Target, an antibiotic biosynthesis monooxygenase family protein from Pseudovibrio: MTKQALEVVEFKLKEGANRDAFMAAAHKTEAFVRGLDGFVNRTLSCSADNTWLDVVEWRDMAAAKEAGKKFMASEHVVEFCSFIDMDSTRMQHLSTHMKM

Starting design, a 69-residue minibinder: NKLTEAEIDARLKFNMDRLKMLLKEAERLAAEGGKKSKKELRKVLKQQKKAFDAMWELQDAKQALQEAQ

In silico complex, binder last:
């Protein structure tokens, strides 16, 4: 049985970025991301210290890889990432061993 | 002739830095608008895909090296 992949992206927004505008940009990516092969779930969260965590579940690592390539090749990444301090960005892909 | 873990890490950093630079360029081109900038933007998006693919391949190579130890 192939394990699901968990994509975890941590970042801060650019200094002075408008949170509501960022959320509007994030919502614009919903249909594109939901339509990518292997998409399972996405949760975008923010901590009290303004650290954002974008967590996406994919059917497997191969689906996560292909989805990431398609996102990076699309114009959807441009508006979404325009709010992000790219130097603060950390990305991980993890194999899911347990899910309740 | 296989890459060492240090060589893989250096190439990962190079590709991550390149991807971040490409994303900044894509933002600039999208803000300019117009036919010329849209054409250049598509080229930048393709380069972003290549950098992302390279990072993924390097991560696979690193995992394989660690498992062989």
């Amino acid at each position: 049985m192939t394990k699901q992949a968990l994509e975890v992206v941590e970042f801060k927004l650019k200094e002075g970025a408008n949170r509501d505008a960022f959320m509007a940009a994030a919502h614009k990516t919903e249909a594109f991301v939901r339509g990518l092969d292997g998409f399972v779930n996405r949760t975008l969260s923010c901590s009290a210290d303004n650290t954002w965590l974008d967590v996406v579940e994919w059917r497997d690592m191969a689906a996560a890889k292909e989805a990431g390539k398609k996102f990076m090749a699309s114009e959807h990444v441009v508006e979404f990432c325009s709010f992000i301090d790219m130097d603060s960005t950390r990305m991980q892909h993890l194999s899911t061993h347990m899910k309740m | 002739n296989k890459l060492t873990e240090a060589e893989i890490d250096a190439r990962l950093k190079f590709n991550m830095d390149r991807l971040k630079m490409l994303l900044k360029e894509a933002e600039r081109l999208a803000a300019e608008g117009g036919k010329k900038s849209k054409k250049e933007l598509r080229k930048v998006l393709k380069q972003q895909k290549k950098a992302f693919d390279a990072m993924w391949e390097l991560q696979d190579a690193k995992q394989a090296l660690q498992e062989a130890q």

The site was a largely helical stretch of the target from M61 to D87, flanked by loop residue K14 and strand residues M91 and H93. From the binder's first helix, L19 met target M72, L23 met V77 and M86, and E27 formed a salt bridge with K14. From the second, L45 lay along target A73, S74 and E75, Q48 hydrogen-bonded to the M72 backbone, and F52 and W56 covered the surface toward M61. All structures and binding outcomes here were computed, and none was measured. Each mutant was compared with the parent sequence, meaning the best design up to that point.

In terms of binding the target, D53S presumably left the binder on par with the parent sequence. On the second helix, D53 had formed salt bridges with target K65 and K69, whereas serine only grazed K69. These charge pairs seemed dispensable, perhaps because water competes well for such groups. The mutation was not kept.

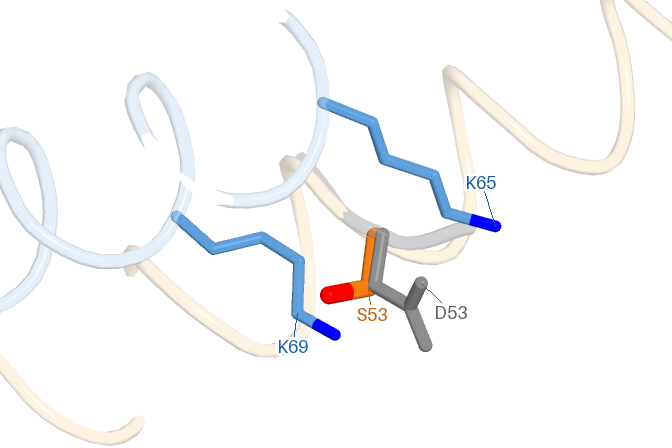
D53S near target K65 and K69, with the old side chain gray, the new one orange and target residues blue. The close-ups each come from a single predicted structure, whose polar contacts are dashed; a bond that most other predictions lack is treated as absent in the text.

Carrying W56F, the binder was predicted to form a far stronger interaction than the parent sequence. Both rings, on the second helix, contacted target M61, A64, K65 and H93, so the local contacts did not explain the gain. The smaller ring may have let the binder settle more closely: its F52 now reached target K65, and its K20 hydrogen-bonded to the target backbone at T89. This mutant became the parent sequence.

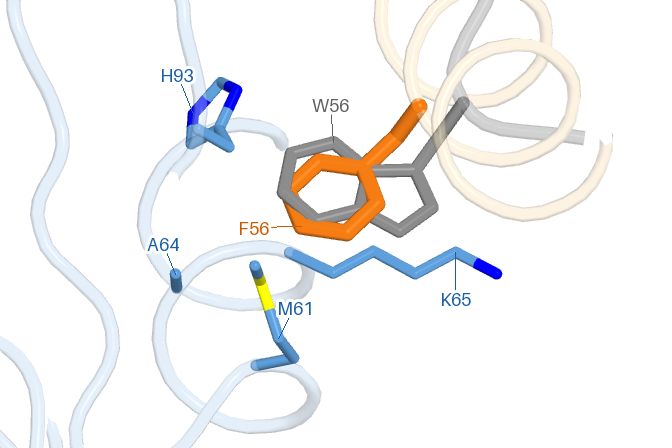
W56F with target M61, A64, K65 and H93.

The short version for A61M: likely no change in binding. Neither alanine nor methionine at this second-helix position made steady contact with the target, so the added hydrophobic bulk apparently had nothing to bury against. Alanine stayed.

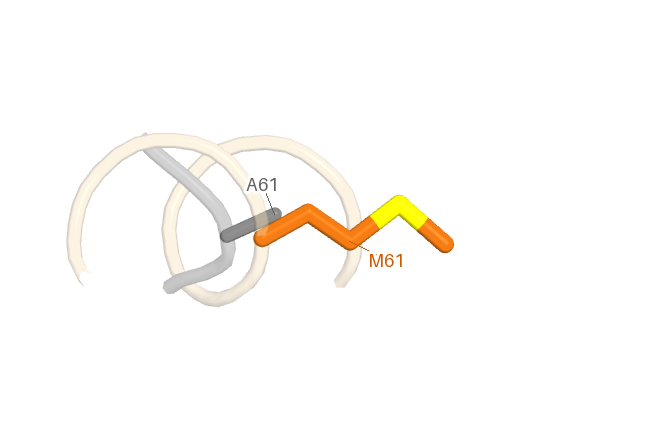
A61M, with no target residue close enough to be drawn.

For target binding, K49A/Q59R/D60Q was predicted to make the binder superior to the parent sequence. Along the second helix, A49 retained contact with target K69 but not A73, R59 exchanged a hydrogen bond to H93 for contact with M91, and Q60 newly reached M61. Binder K20 also traded target T89 for a salt bridge with D87, which binder K24 gave up. Removing a lysine beside target K69 could have eased repulsion, but no single mutation could be credited. All three were carried forward with W56F.

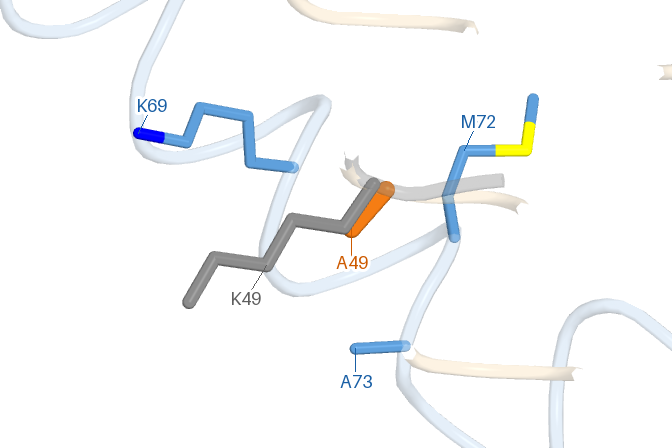
K49A with target K69, M72 and A73.

With E27G/L45I/Q48V, the modelled interaction was far weaker than that of the parent sequence. G27 lost the salt bridge to target K14, I45 exchanged S74 and E75 for V77, and V48 could not hydrogen-bond to the M72 backbone. Binder L41 also left target E75. Glycine and beta-branched residues suit helices poorly, which may have added to the damage. The set was discarded.

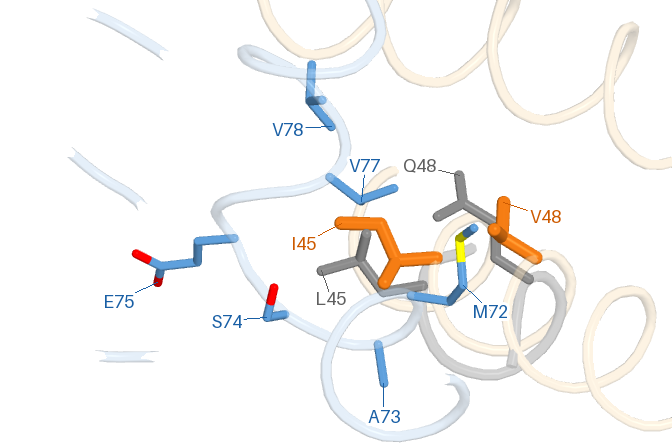
L45I and Q48V with target M72, A73, S74, E75, V77 and V78.

In brief, A49G likely made no difference to binding. Alanine had rested against target K69, while glycine only brushed K69, M72 and A73. The position seemed to need little side chain, and the parent sequence stood.

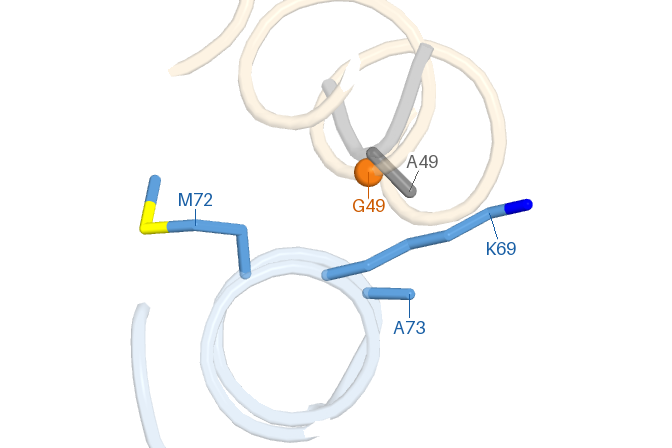
A49G with target K69, M72 and A73.

As a partner for the target, F56A was predicted to be far inferior to the parent sequence. Alanine kept contact with target K65 but lost M61, A64 and H93, probably leaving a gap where the ring had been. Together with W56F, this suggested a site that needed filling and suited phenylalanine's size. F56 was retained.

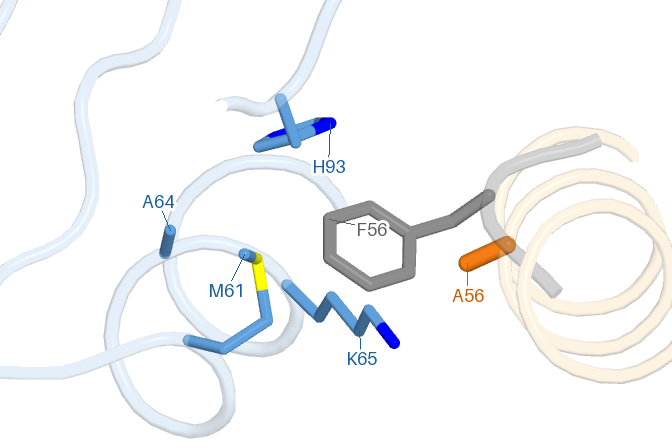
F56A with target M61, A64, K65 and H93.

Bearing E27K, the binder had a predicted interaction that matched that of the parent sequence. On the first helix, lysine gave up the salt bridge to target K14 and the contact with S82, and leaned on V78 instead. Since even a charge reversal was tolerated, the salt bridge did not appear essential. The mutation was not adopted.

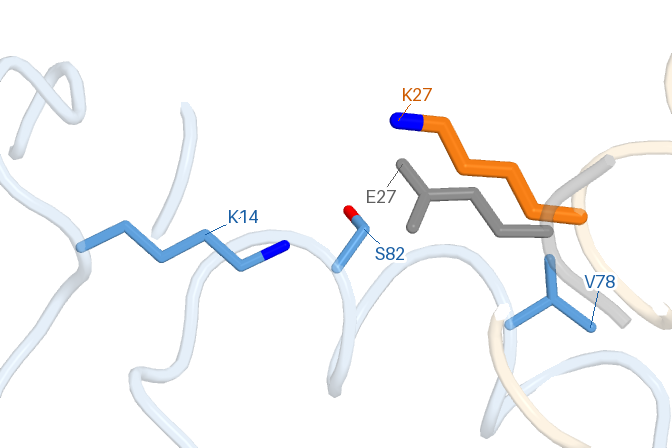
E27K with target K14, V78 and S82.

The verdict on D53N: likely unchanged binding. Asparagine still touched target K69 but lost the salt bridge with K65. As with serine, a neutral polar residue seemed sufficient here, and D53 stayed.

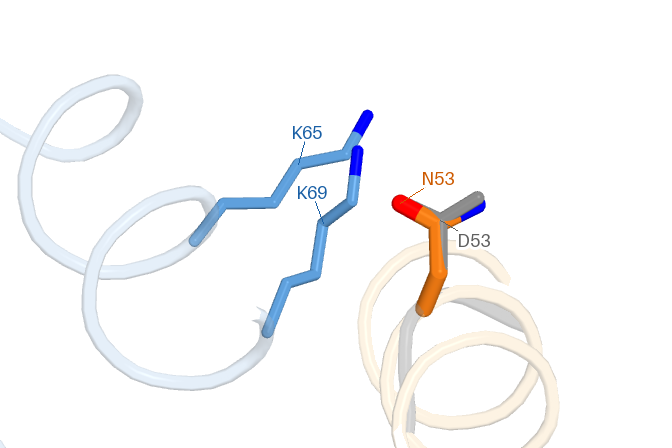
D53N with target K65 and K69.

In binding terms, A26V presumably made the binder inferior to the parent sequence. This first-helix alanine had only skimmed target V78, and valine pressed against it, while binder F56 lost target M61. The branched side chain may have crowded a close approach and shifted the binder. It was dropped.

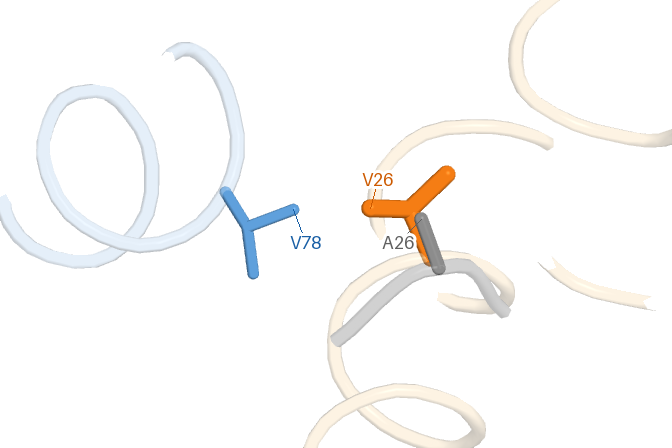
A26V with target V78.

Carrying L19R/K20I/L45S, the binder was expected to interact more weakly than the parent sequence. R19 still met target M72 but brought a charge to a hydrophobic contact, I20 lost the salt bridge with D87, and S45 retained only A73. Binder L41 left target E75, and binder Q48 lost its backbone hydrogen bond. The causes could not be separated, and none of the mutations was kept.

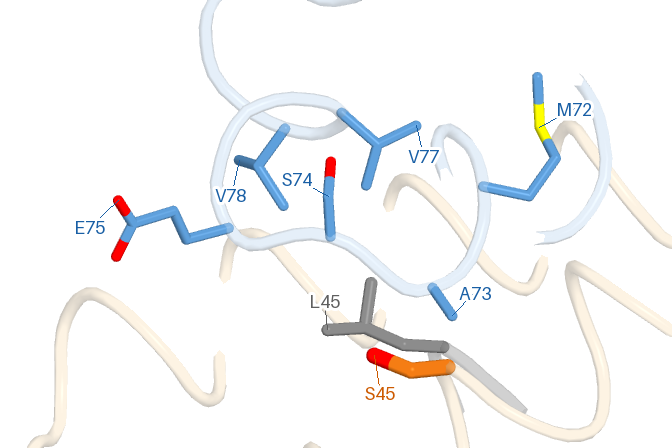
L45S with target M72, A73, S74, E75, V77 and V78.

The short version for A30V: binding likely stayed the same. Valine made fuller contact with target V78 than alanine had, and binder A26 also closed on V78. There seemed to be more room here than a helical turn earlier, but filling it brought no evident benefit. A30 remained.

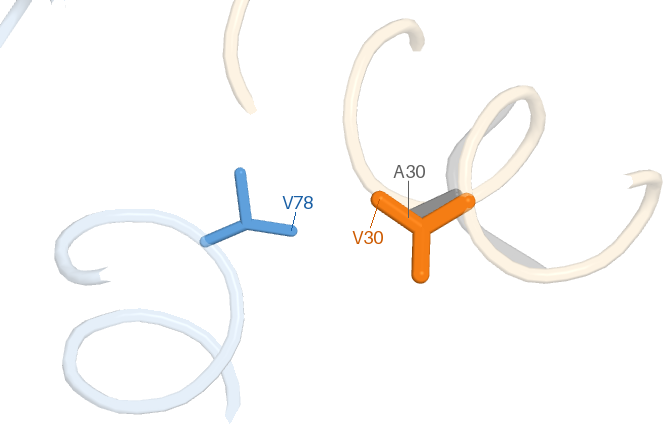
A30V with target V78.

For binding the target, K20I was predicted to be on par with the parent sequence. Isoleucine preserved the contact with target M86 and lost the salt bridge to D87. That charge pair therefore looked optional, pointing to L19R, L45S or the combination as the problem in the earlier triple mutant. Lysine was kept.

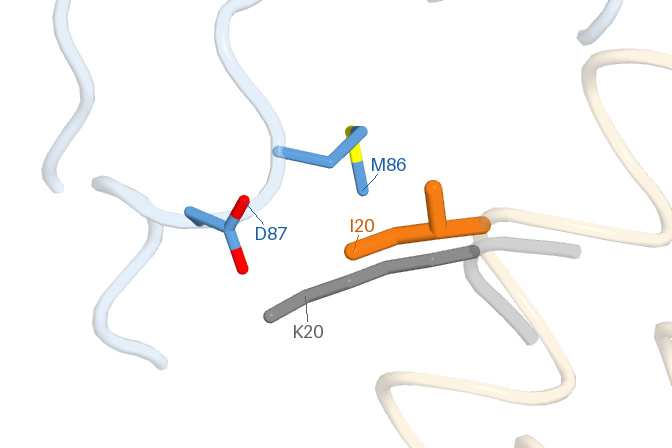
K20I with target M86 and D87.

With M16K/L23I/L65V, the computed interaction matched that of the parent sequence. On the first helix, K16 gained hydrogen bonds to target D87 and T89 but sat near the like-charged R90, and I23 held C81 and M86 while losing V77. Binder position 65 had no steady target contact before or after. Gains and losses may have cancelled, or each may have been small. The parent sequence was unchanged.

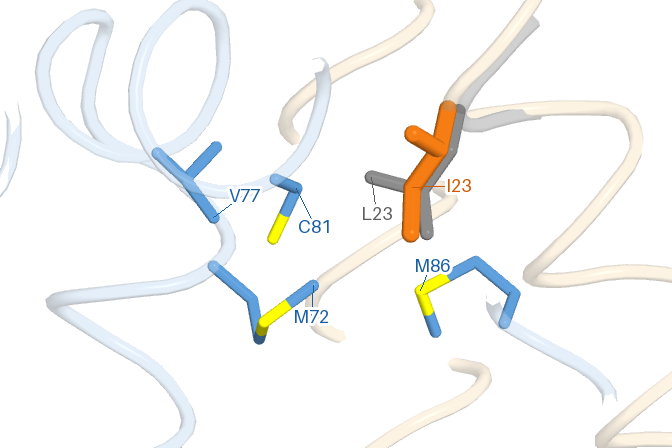
L23I with target M72, V77, C81 and M86.

In short, E27V likely worsened binding. Valine kept target S82 and lost the K14 salt bridge, but lysine had lost that bridge without penalty, so the contacts alone did not explain the result. A long, charged, helix-friendly side chain may have suited the position better than a short, branched, hydrophobic one. E27 stayed.

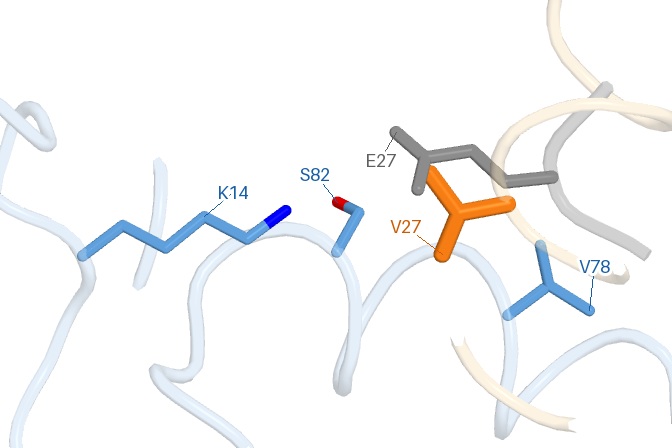
E27V with target K14, V78 and S82.

Against this target, L23M/F52M/F56W presumably made the binder inferior to the parent sequence. M23 exchanged target V77 for M72. M52 kept only M72, giving up the ring's contacts with K65, G68, K69 and M91. W56 touched the same residues as F56, but reversed an earlier predicted gain. Either second-helix mutation could plausibly have contributed, and the mutant was set aside.

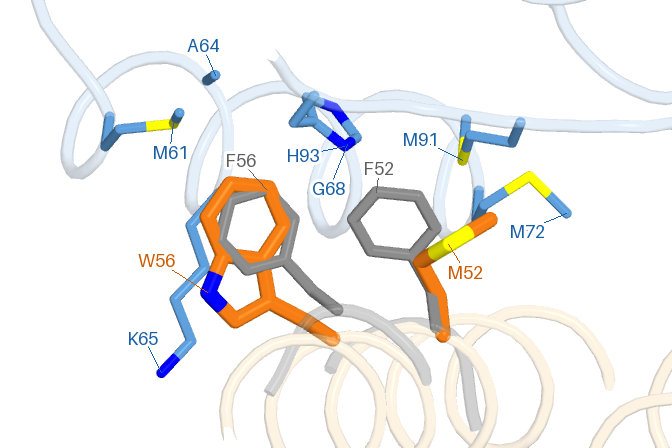
F56W and F52M with target M61, A64, K65, G68, M72, M91 and H93.

Bearing E27M/L45Y/Q63H, the binder formed a weaker modelled interaction than the parent sequence. M27 lost target K14 and added V78, Y45 extended leucine's footprint to V77 and V78, and H63 lost a faint contact with H93. Binder L41 again left target E75, possibly displaced by the larger ring. Broader contact had not made a better mutant, and it was not carried forward.

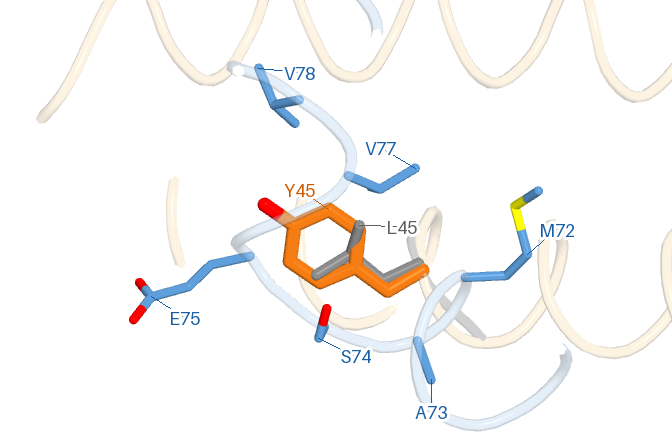
L45Y with target M72, A73, S74, E75, V77 and V78.

The outcome for L19I/E27W/Q60V: likely worse binding. I19 still met target M72, and W27 replaced the K14 salt bridge with contacts to V78 and C81 and a hydrogen bond to the V78 backbone. V60 no longer reached target M61, and binder F52 lost target K65. The new contacts apparently did not make up for the losses, though no one mutation could be blamed. The set was rejected.

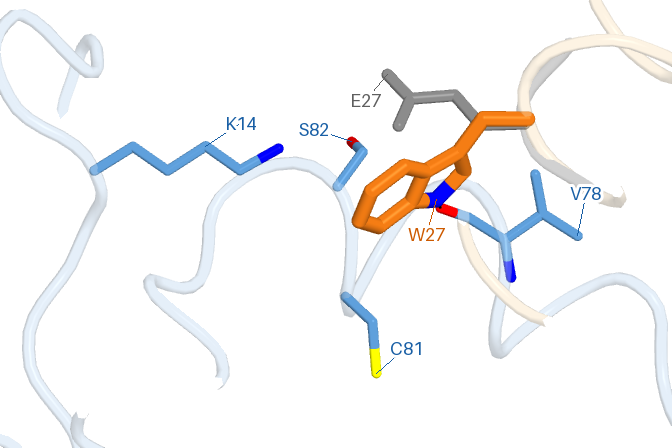
E27W with target K14, V78, C81 and S82.

In terms of binding, E27D/L45S/Q63L was predicted to fall below the parent sequence. The shorter D27 kept its charge but lost target K14 and S82, touching V78 instead. S45 again held only A73, and L63 merely grazed H93, as glutamine had. Binder L23 lost target M86 and binder L41 lost E75, suggesting a looser fit along both helices. These mutations were also dropped.

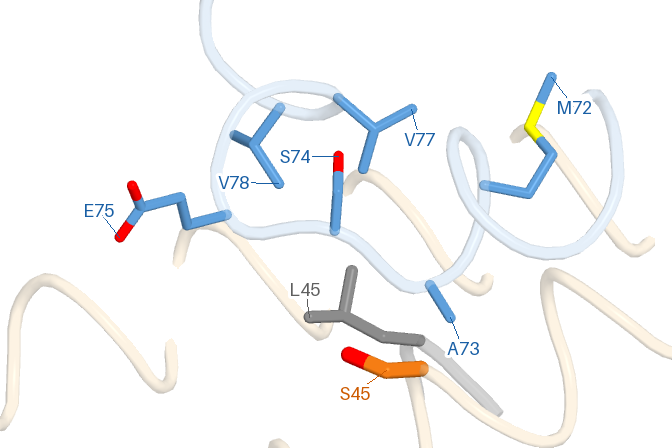
L45S with target M72, A73, S74, E75, V77 and V78.

The best design overall was K49A/W56F/Q59R/D60Q, with a confidently modelled interface and far better predicted binding than the start.

Final sequence: NKLTEAEIDARLKFNMDRLKMLLKEAERLAAEGGKKSKKELRKVLKQQAKAFDAMFELRQAKQALQEAQ

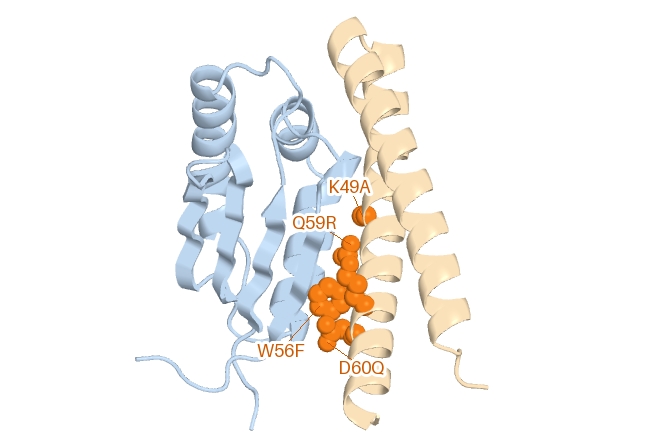
The final complex, with the target pale blue, the binder pale orange and side chains that differ from the start as orange spheres.

For this target, the predictions favored well-fitted hydrophobic side chains over additional charge pairs. The clearest preference was phenylalanine at binder position 56, against target M61, A64, K65 and H93, where tryptophan and alanine both fared far worse. Binder F52 beside it, L19 against target M72, L23 against V77, C81 and M86, and Q48 at the M72 backbone made up the rest of the core, although these were only changed in combination. L45 also looked worth keeping, as every mutant that replaced it had weaker predicted binding and separated binder L41 from target E75, always alongside other mutations.

Around that core, the predictions favored A49, R59 and Q60 as a set, a small residue at binder position 26, and a long charged one at 27, with valine best avoided at both 26 and 27. The salt bridges from binder positions 20, 27 and 53 each appeared individually dispensable, and extra bulk at 30 or 61 brought no predicted gain.